The starting design is a 63-residue helical minibinder that lays its first two helices against a bacterial YkuD domain-containing protein.

Target: MEVDLMARYELGAIYKIDGGEKSYYARLLTSDVYGVFEPVLGEICQATFENTPYRLYISTGSFAVKRGFWEKVIPSPDKTDAERWSGPSHLIGFAPWDIESSLERRNSFDRHGCTEILNREEYITYLKLGYMSNILPMYENIPKFLDIYYENWPQSYIYSSVLGGTHEHEKKQISILKELGFDVSQYE

Starting binder: VTDEEQAEDFAASLVRNLRGPEGELTRQIRALGKDLAASGMVMSDDEAVRLLRDAYDREVAKR

Here is the predicted structure of the unmutated complex.
Amino acid sequence: MEVDLMARYELGAIYKIDGGEKSYYARLLTSDVYGVFEPVLGEICQATFENTPYRLYISTGSFAVKRGFWEKVIPSPDKTDAERWSGPSHLIGFAPWDIESSLERRNSFDRHGCTEILNREEYITYLKLGYMSNILPMYENIPKFLDIYYENWPQSYIYSSVLGGTHEHEKKQISILKELGFDVSQYE
Amino acid sequence: VTDEEQAEDFAASLVRNLRGPEGELTRQIRALGKDLAASGMVMSDDEAVRLLRDAYDREVAKR
């Protein structure tokens, strides 16, 4: 029913996302953006999550929650404290298979879902912090994404597509990462 | 839920709050289109931009 769909979709609520071998917990921060928590030890309750930072962020459509595929485990906290759990002010768009294009666009999303171009220094800072809006429109791909990249975030993702293309493409990816200040010694 | 339905739902989410003069809106939609196409969807940049523009027009019609 439409009322049940609205009750399932609750800003600030925490959802359980089941991967292949582990579960992840994520708070719905804003319009279809989720903060995925660092590993949770102990009881699944509001107090536990209040002291747990986010490890990474994902962006996907509403059906994962509205259709009940991700279970709401903790309802939204007091709305007047939204600033305290909202995550970073911006999340950048980044494609590890096309770092040059990502740097040219320097696109970001604020807490209201509006886009903005960050200056180069800000963009690189957010990239190194792992403040990326990982756009995954198909919610079914999110558990697979987490199973691969969550453990070593953000390095696992940033380096994920350096190799595997043409020799020329690989050299360009490596060169850009080096210019940005990332360790590329593994490719040399 | 089909891949197309998910893409349309997400496109609506991305554009729902966009505001500003037409030139800036065009730039934002193009930037979003490139990010959406890069997300691993089977679509070109132009297809992603069209999807977002259509979603934007539908959202504006609701205002």
């Amino acid at each position: 029913m439409e009322v049940d769909l609205m009750a399932r979709y609750e800003l600030g609520a925490i959802y359980k996302i089941d991967g292949g071998e582990k579960s992840y917990y994520a708070r719905l921060l804003t319009s279809d953006v989720y903060g995925v928590f660092e590993p949770v030890l102990g009881e699944i309750c509001q107090a536990t999550f209040e002291n747990t930072p986010y490890r990474l962020y994902i962006s996907t459509g509403s059906f994962a929650v509205k259709r009940g595929f991700w279970e709401k485990v903790i309802p939204s906290p007091d709305k007047t404290d939204a600033e305290r759990w909202s995550g970073p002010s911006h999340l950048i768009g980044f494609a590890p298979w096309d770092i040059e294009s990502s740097l040219e666009r320097r696109n970001s999303f604020d807490r209201h879902g509006c886009t903005e171009i960050l200056n180069r220094e800000e963009y690189i800072t957010y990239l190194k912090l792992g403040y990326m809006s990982n756009i995954l429109p198909m919610y079914e791909n999110i558990p697979k994404f987490l199973d691969i990249y969550y453990e070593n975030w953000p390095q696992s993702y940033i380096y994920s597509s350096v190799l595997g293309g043409t020799h020329e493409h690989e050299k360009k990816q490596i060169s850009i990462l080096k210019e940005l200040g990332f360790d590329v010694s593994q490719y040399e | 839920v089909t891949d197309e339905e998910q893409a349309e739902d997400f496109a609506a989410s991305l554009v729902r709050n966009l505001r500003g003069p037409e030139g800036e809106l065009t730039r934002q939609i193009r930037a979003l289109g490139k990010d959406l196409a890069a997300s691993g969807m089977v679509m070109s940049d132009d297809e992603a931009v069209r999807l977002l523009r259509d979603a934007y027009d539908r959202e504006v019609a609701k205002r």

On binder helix 1, Phe10 rests against the target's Ser59, Thr60, Gly61, Ile135 and Pro137. On helix 2, Leu32 meets the target's Phe109 and Thr115. All structures and binding effects here come from computation, not experiment. Each candidate is made from, and compared with, the best design so far, the incumbent. Swapped residues are always the binder's, and the partners they touch are the target's.

Q: Loop residue Leu18 grazes Cys114. Should I expect p.Leu18Asp to leave binding intact, or change it?

A: Change it, for the worse, by prediction. The candidate cannot be placed reliably, but a charge may be unwelcome where leucine offers nonpolar packing.

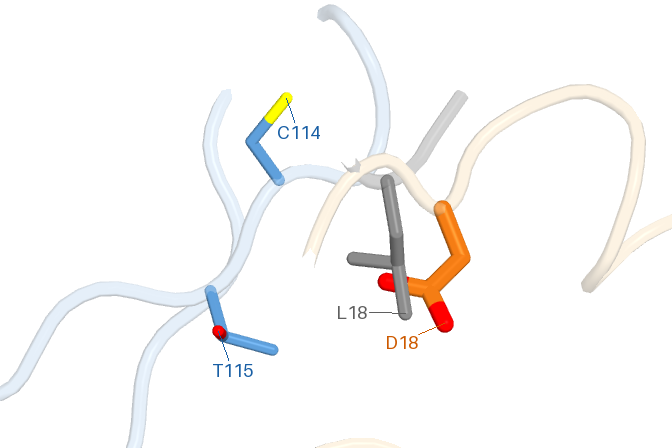
The p.Leu18Asp swap near Cys114 and Thr115, with the old side chain gray, the new one orange and target residues blue. The close-ups each come from a single predicted structure, whose polar contacts are dashed; the discussion ignores those that don't recur across predictions.

Q: Loop residue Val42 has no lasting target contact. Is p.Val42Asp favourable or unfavourable for predicted binding?

A: Favourable, and this candidate becomes the incumbent. Asp42 finds no steady partner either, so the contacts do not explain the gain.

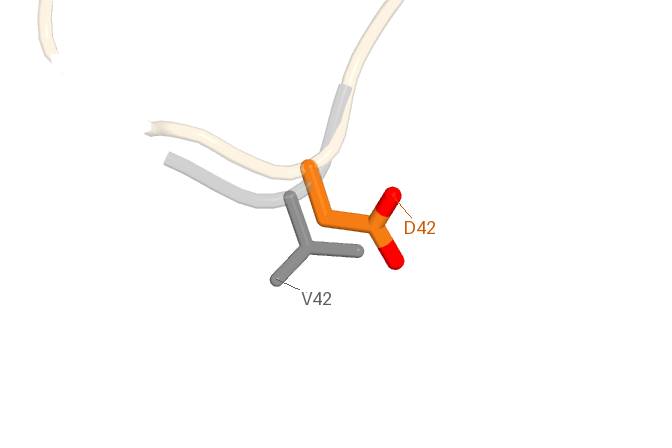
The p.Val42Asp swap, with no target residue near enough to draw.

Q: Asp9 hydrogen-bonds to Ser62 and touches Phe63, Phe10 covers the patch around Thr60, Gln28 on helix 2 hydrogen-bonds to Thr115, and loop residue Met41 touches Pro137. What happens to affinity with p.Asp9Ile, p.Phe10Val, p.Gln28Tyr and p.Met41Tyr?

A: Predicted affinity falls sharply, and no dependable pose emerges. Isoleucine's side chain cannot hydrogen-bond and valine covers less than phenylalanine, but no single swap can be blamed.

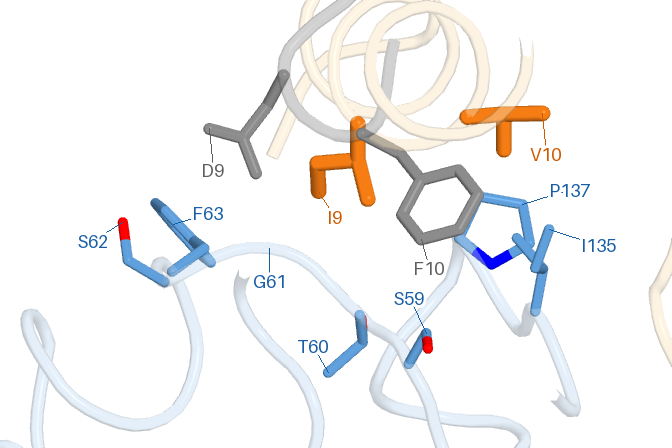
The p.Phe10Val and p.Asp9Ile swaps beside target Ser59 to Phe63, Ile135 and Pro137.

Q: Terminal Val1 touches Phe63 and Arg67. On helix 1, Gln6 hydrogen-bonds to Tyr139 and Glu140 and Leu14 brushes Gly113, while Leu32 on helix 2 meets Phe109 and Thr115. Is a candidate with p.Val1Pro, p.Gln6Asn, p.Leu14Met and p.Leu32Tyr a gain or a loss?

A: Seemingly a large loss in predicted binding. Its placement is uncertain, so crowding by the bulkier Tyr32 is only one possible cause.

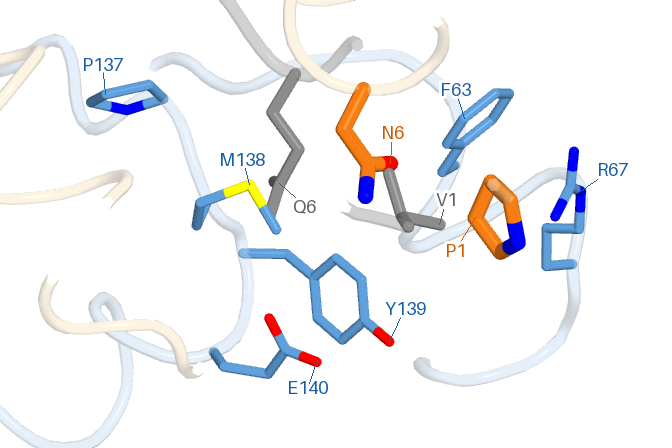
The p.Gln6Asn and p.Val1Pro swaps near target Phe63, Arg67, Tyr139 and Glu140.

Q: On helix 1, Asp9 hydrogen-bonds to Ser62 and Asn17 to the His112 backbone. On helix 2, Gln28 bonds to Thr115 and Ala31 skims Asn107. Rate p.Asp9Pro, p.Asn17Gln, p.Gln28Arg and p.Ala31Arg as a set: helps, hurts, or neutral?

A: Hurts badly in the model, leaving no trustworthy pose. Proline lacks a backbone NH and may disrupt helix 1, though the other swaps could contribute.

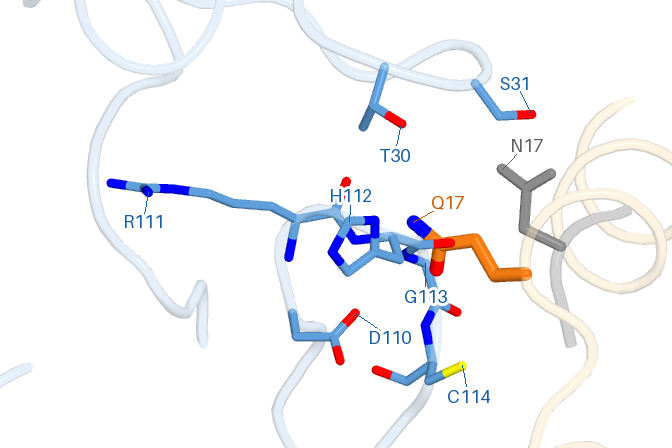
The p.Asn17Gln swap, overlaid on the incumbent's pose near target Ser31, His112 and Gly113.

Q: Along helix 1, Glu5 brushes Phe63, Ala7 brushes Met138, Ser13 hydrogen-bonds to Ser31 and Asp32, and Arg16 has no regular partner. Should I expect p.Glu5Tyr, p.Ala7Lys, p.Ser13Thr and p.Arg16Glu to leave binding intact, or change it?

A: Change it, much for the worse, as computed. Threonine suits helices poorly and might crowd target Asp32, but without a settled pose that is conjecture.

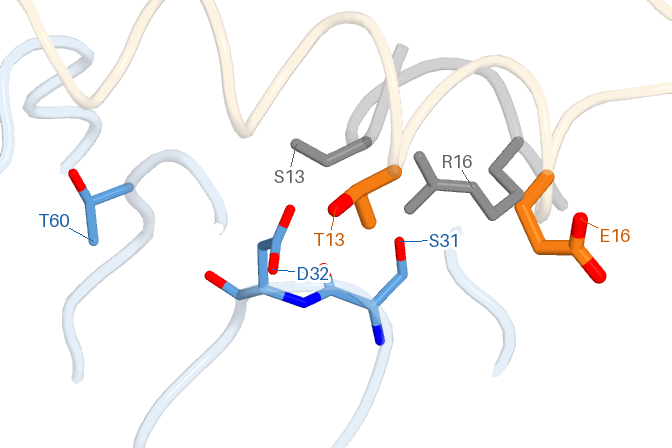
The p.Ser13Thr and p.Arg16Glu swaps, overlaid on the incumbent's pose by target Ser31, Asp32 and Thr60.

Q: Asp9 engages Ser62 and Phe63 near the like charge of Asp32. Arg16 lacks a partner, Asn17 bonds to His112, and Leu36 on helix 2 just reaches Ile135 and Pro137. Are p.Asp9Glu, p.Arg16Ala, p.Asn17Arg and p.Leu36Ile together favourable or unfavourable?

A: Strongly favourable for predicted binding, and all four enter the incumbent. The pose shifts. Glu9 keeps the same partners, Ala16 remains free of the target, Arg17 hydrogen-bonds to Ser31 and lies against Gly113, and Ile36 settles onto Ile135 and Pro137. Longer polar side chains and a snugger nonpolar fit may seat the binder better, though the credit cannot be divided.

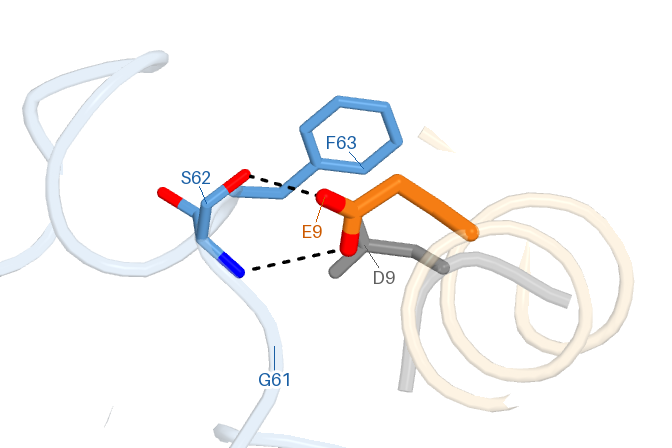
The p.Asp9Glu swap beside target Gly61, Ser62 and Phe63.

Q: Phe10 now touches Asp32, Ser59 to Gly61, Ile135 and Pro137. What happens to affinity when p.Phe10Tyr is introduced?

A: Predicted affinity falls steeply. Tyr10 keeps most of that packing and adds a hydrogen bond to Ser59, so the contacts give no clear reason. Perhaps burying the hydroxyl costs more than the bond repays.

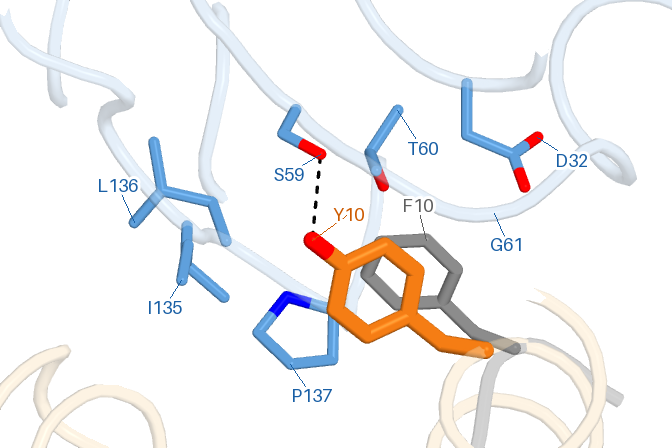
The p.Phe10Tyr swap among target Asp32, Ser59 to Gly61 and Ile135 to Pro137.

Q: Glu9 bonds to Ser62, Phe10 covers its patch, Ala31 touches Asn107, and loop residue Met43 touches Pro137. Would you call p.Glu9Asp, p.Phe10Ile, p.Ala31Pro and p.Met43Gln a gain or a loss?

A: Seemingly a heavy loss, with no convincing modelled pose. Removing the aromatic ring and putting proline into helix 2 are both plausible causes.

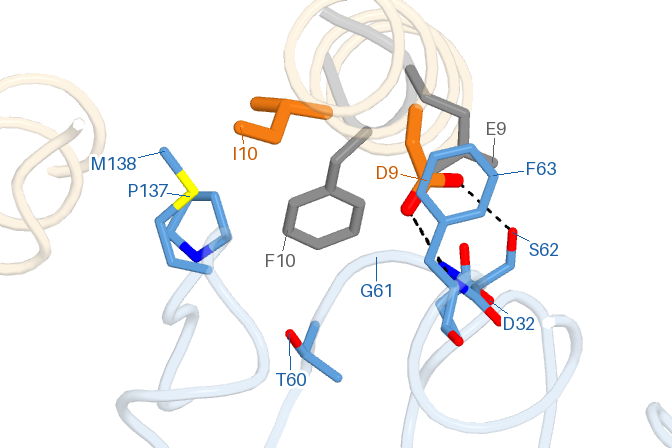
The p.Phe10Ile and p.Glu9Asp swaps near target Asp32, Thr60 to Phe63 and Pro137.

Q: Gln6 leans on Tyr139 and hydrogen-bonds to its backbone and to Glu140. Rate p.Gln6Ala: helps, hurts, or neutral?

A: About neutral by prediction, so the incumbent stays. Ala6 touches Phe63 and Tyr139, and binder Asp3 gains a hydrogen bond to the target's Glu140 backbone, which may offset the lost bonds.

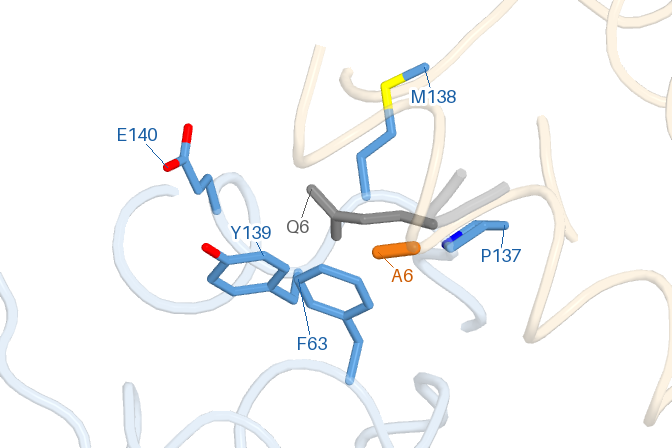
The p.Gln6Ala swap beside target Phe63, Tyr139 and Glu140.

Q: Glu9 hydrogen-bonds to the backbone and side chain of Ser62 and rests on Phe63. Should I expect p.Glu9Asn to leave binding intact, or change it?

A: Change it, with far worse binding predicted and no reliable pose. Asparagine is shorter and uncharged. Since aspartate serves here in earlier incumbents, Ser62 probably prefers a carboxylate, despite the nearby target Asp32.

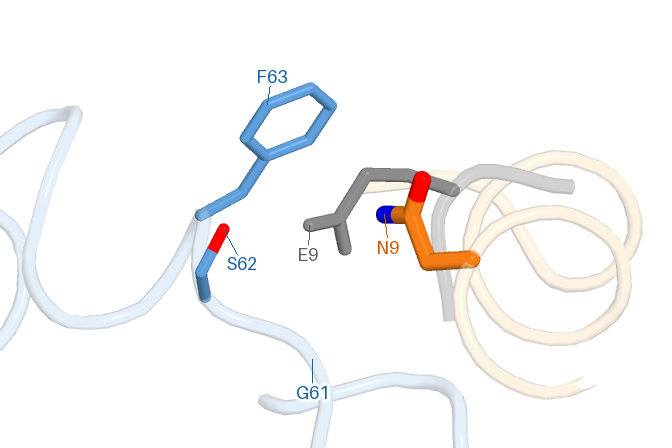
The p.Glu9Asn swap, overlaid on the incumbent's pose at target Gly61, Ser62 and Phe63.

Q: Ala7 grazes Pro137 and Glu9 holds Ser62. On helix 2, Leu32 meets Phe109 and Ala37 skims Trp97. Are p.Ala7Lys, p.Glu9Gln, p.Leu32Ile and p.Ala37Leu together favourable or unfavourable?

A: Very unfavourable in the model, although Lys7 gains Met138, Ile32 adds Thr115 and Leu37 rests on Trp97. Gln9 keeps the bond to Ser62's backbone but loses the one to its side chain. That fits a preference for carboxylate without isolating it.

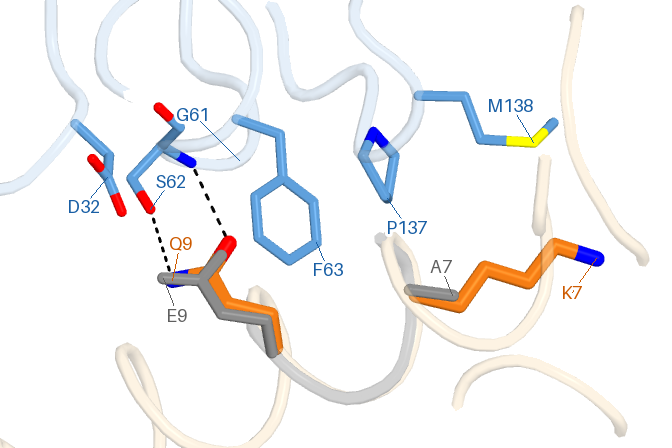
The p.Glu9Gln and p.Ala7Lys swaps near target Ser62, Phe63, Pro137 and Met138.

Q: Asp54 on helix 3 makes no persistent target contact. What happens to affinity with p.Asp54Ala?

A: Predicted affinity holds roughly steady, and the incumbent is kept. Ala54 also lacks a partner, which probably explains the indifference.

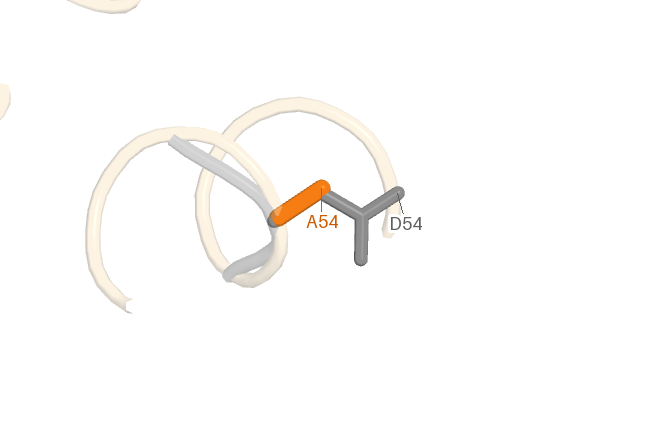
The p.Asp54Ala swap, with no target residue within drawing range.

Q: Glu9 bonds to Ser62, Arg17 bonds to Ser31, and Arg27 on helix 2 touches Ile117. Asp42 now lies along Leu136 to Met138, hydrogen-bonding to Met138 and Asn141. Do p.Glu9Ala, p.Arg17Lys, p.Arg27Asn and p.Asp42Asn make a gain or a loss?

A: Seemingly a large loss of computed affinity. Ala9 and Asn27 let go of the target, Lys17 keeps only Gly113, and Asn42 keeps only the Asn141 bond. The cost may be spread across these sites.

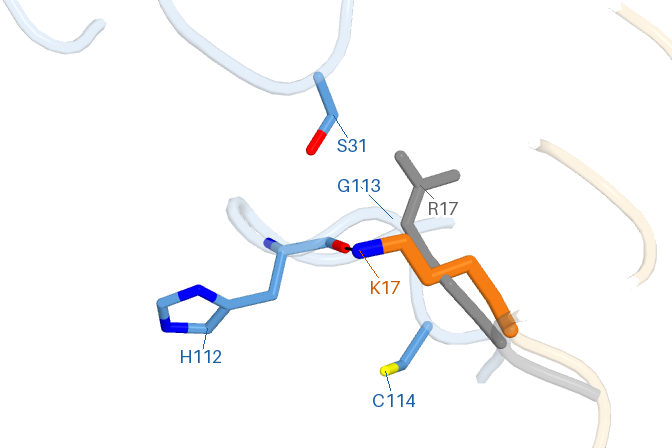
The p.Arg17Lys swap near target Ser31 and His112 to Cys114.

Q: Glu5 brushes Phe63, Ser13 now only grazes Asp32, and Arg27 touches Ile117. Met41 nestles among Leu136, Asn141 and Phe145. Rate p.Glu5Trp, p.Ser13Thr, p.Arg27Tyr and p.Met41Ser as a set: helps, hurts, or neutral?

A: Hurts predicted binding greatly, and the pose is unresolved. Small, polar serine is unlikely to replace methionine's packing, though its share of the loss is unknown.

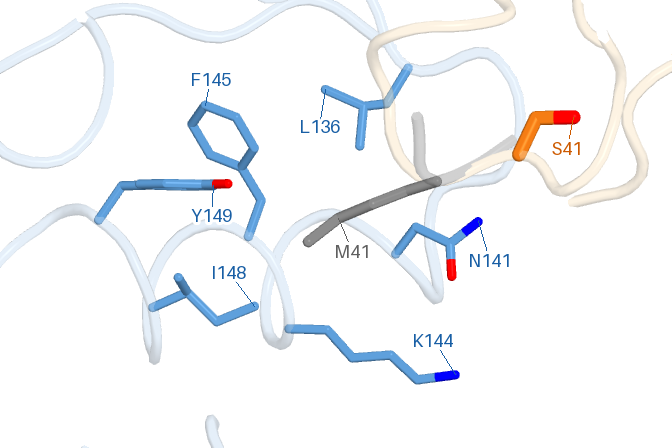
The p.Met41Ser swap, overlaid on the incumbent's pose near target Leu136, Asn141 and Phe145.

The best design overall is the seventh candidate, carrying p.Asp9Glu, p.Arg16Ala, p.Asn17Arg, p.Leu36Ile and the earlier p.Val42Asp. It is predicted to bind far better than the start, with a confidently modelled interface.

Final binder: VTDEEQAEEFAASLVARLRGPEGELTRQIRALGKDIAASGMDMSDDEAVRLLRDAYDREVAKR

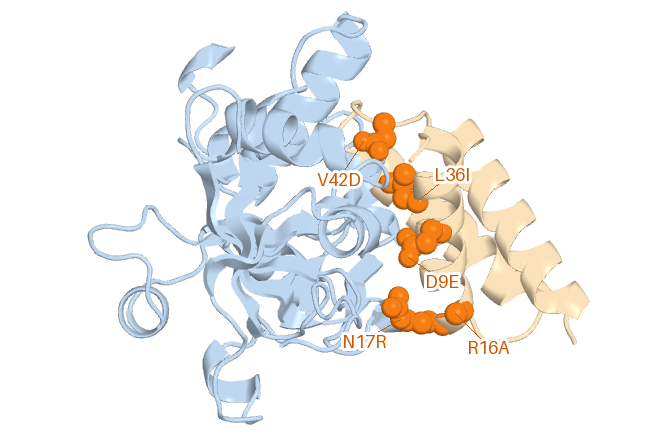
The final complex, with the target pale blue, the binder pale orange and side chains that differ from the start as orange spheres.

For this target, the predictions favour a carboxylate at binder position 9, facing target Ser62, and phenylalanine at position 10, over target Ser59 to Gly61, Ile135 and Pro137. Single swaps support both choices, as well as aspartate over valine at position 42. With less direct support, the predictions favour a long hydrogen-bond donor at 17 (arginine, reaching target Ser31) and nonpolar side chains at 32, 36 and 41 (leucine, isoleucine and methionine, against target Phe109, Ile135 and Phe145 respectively).

Binder positions 6 and 54 accept alanine with little predicted change. The swaps to avoid are asparagine at 9, tyrosine at 10 and aspartate at 18, and probably proline within either interface helix. An added hydrogen bond or extra packing does not by itself ensure better predicted binding.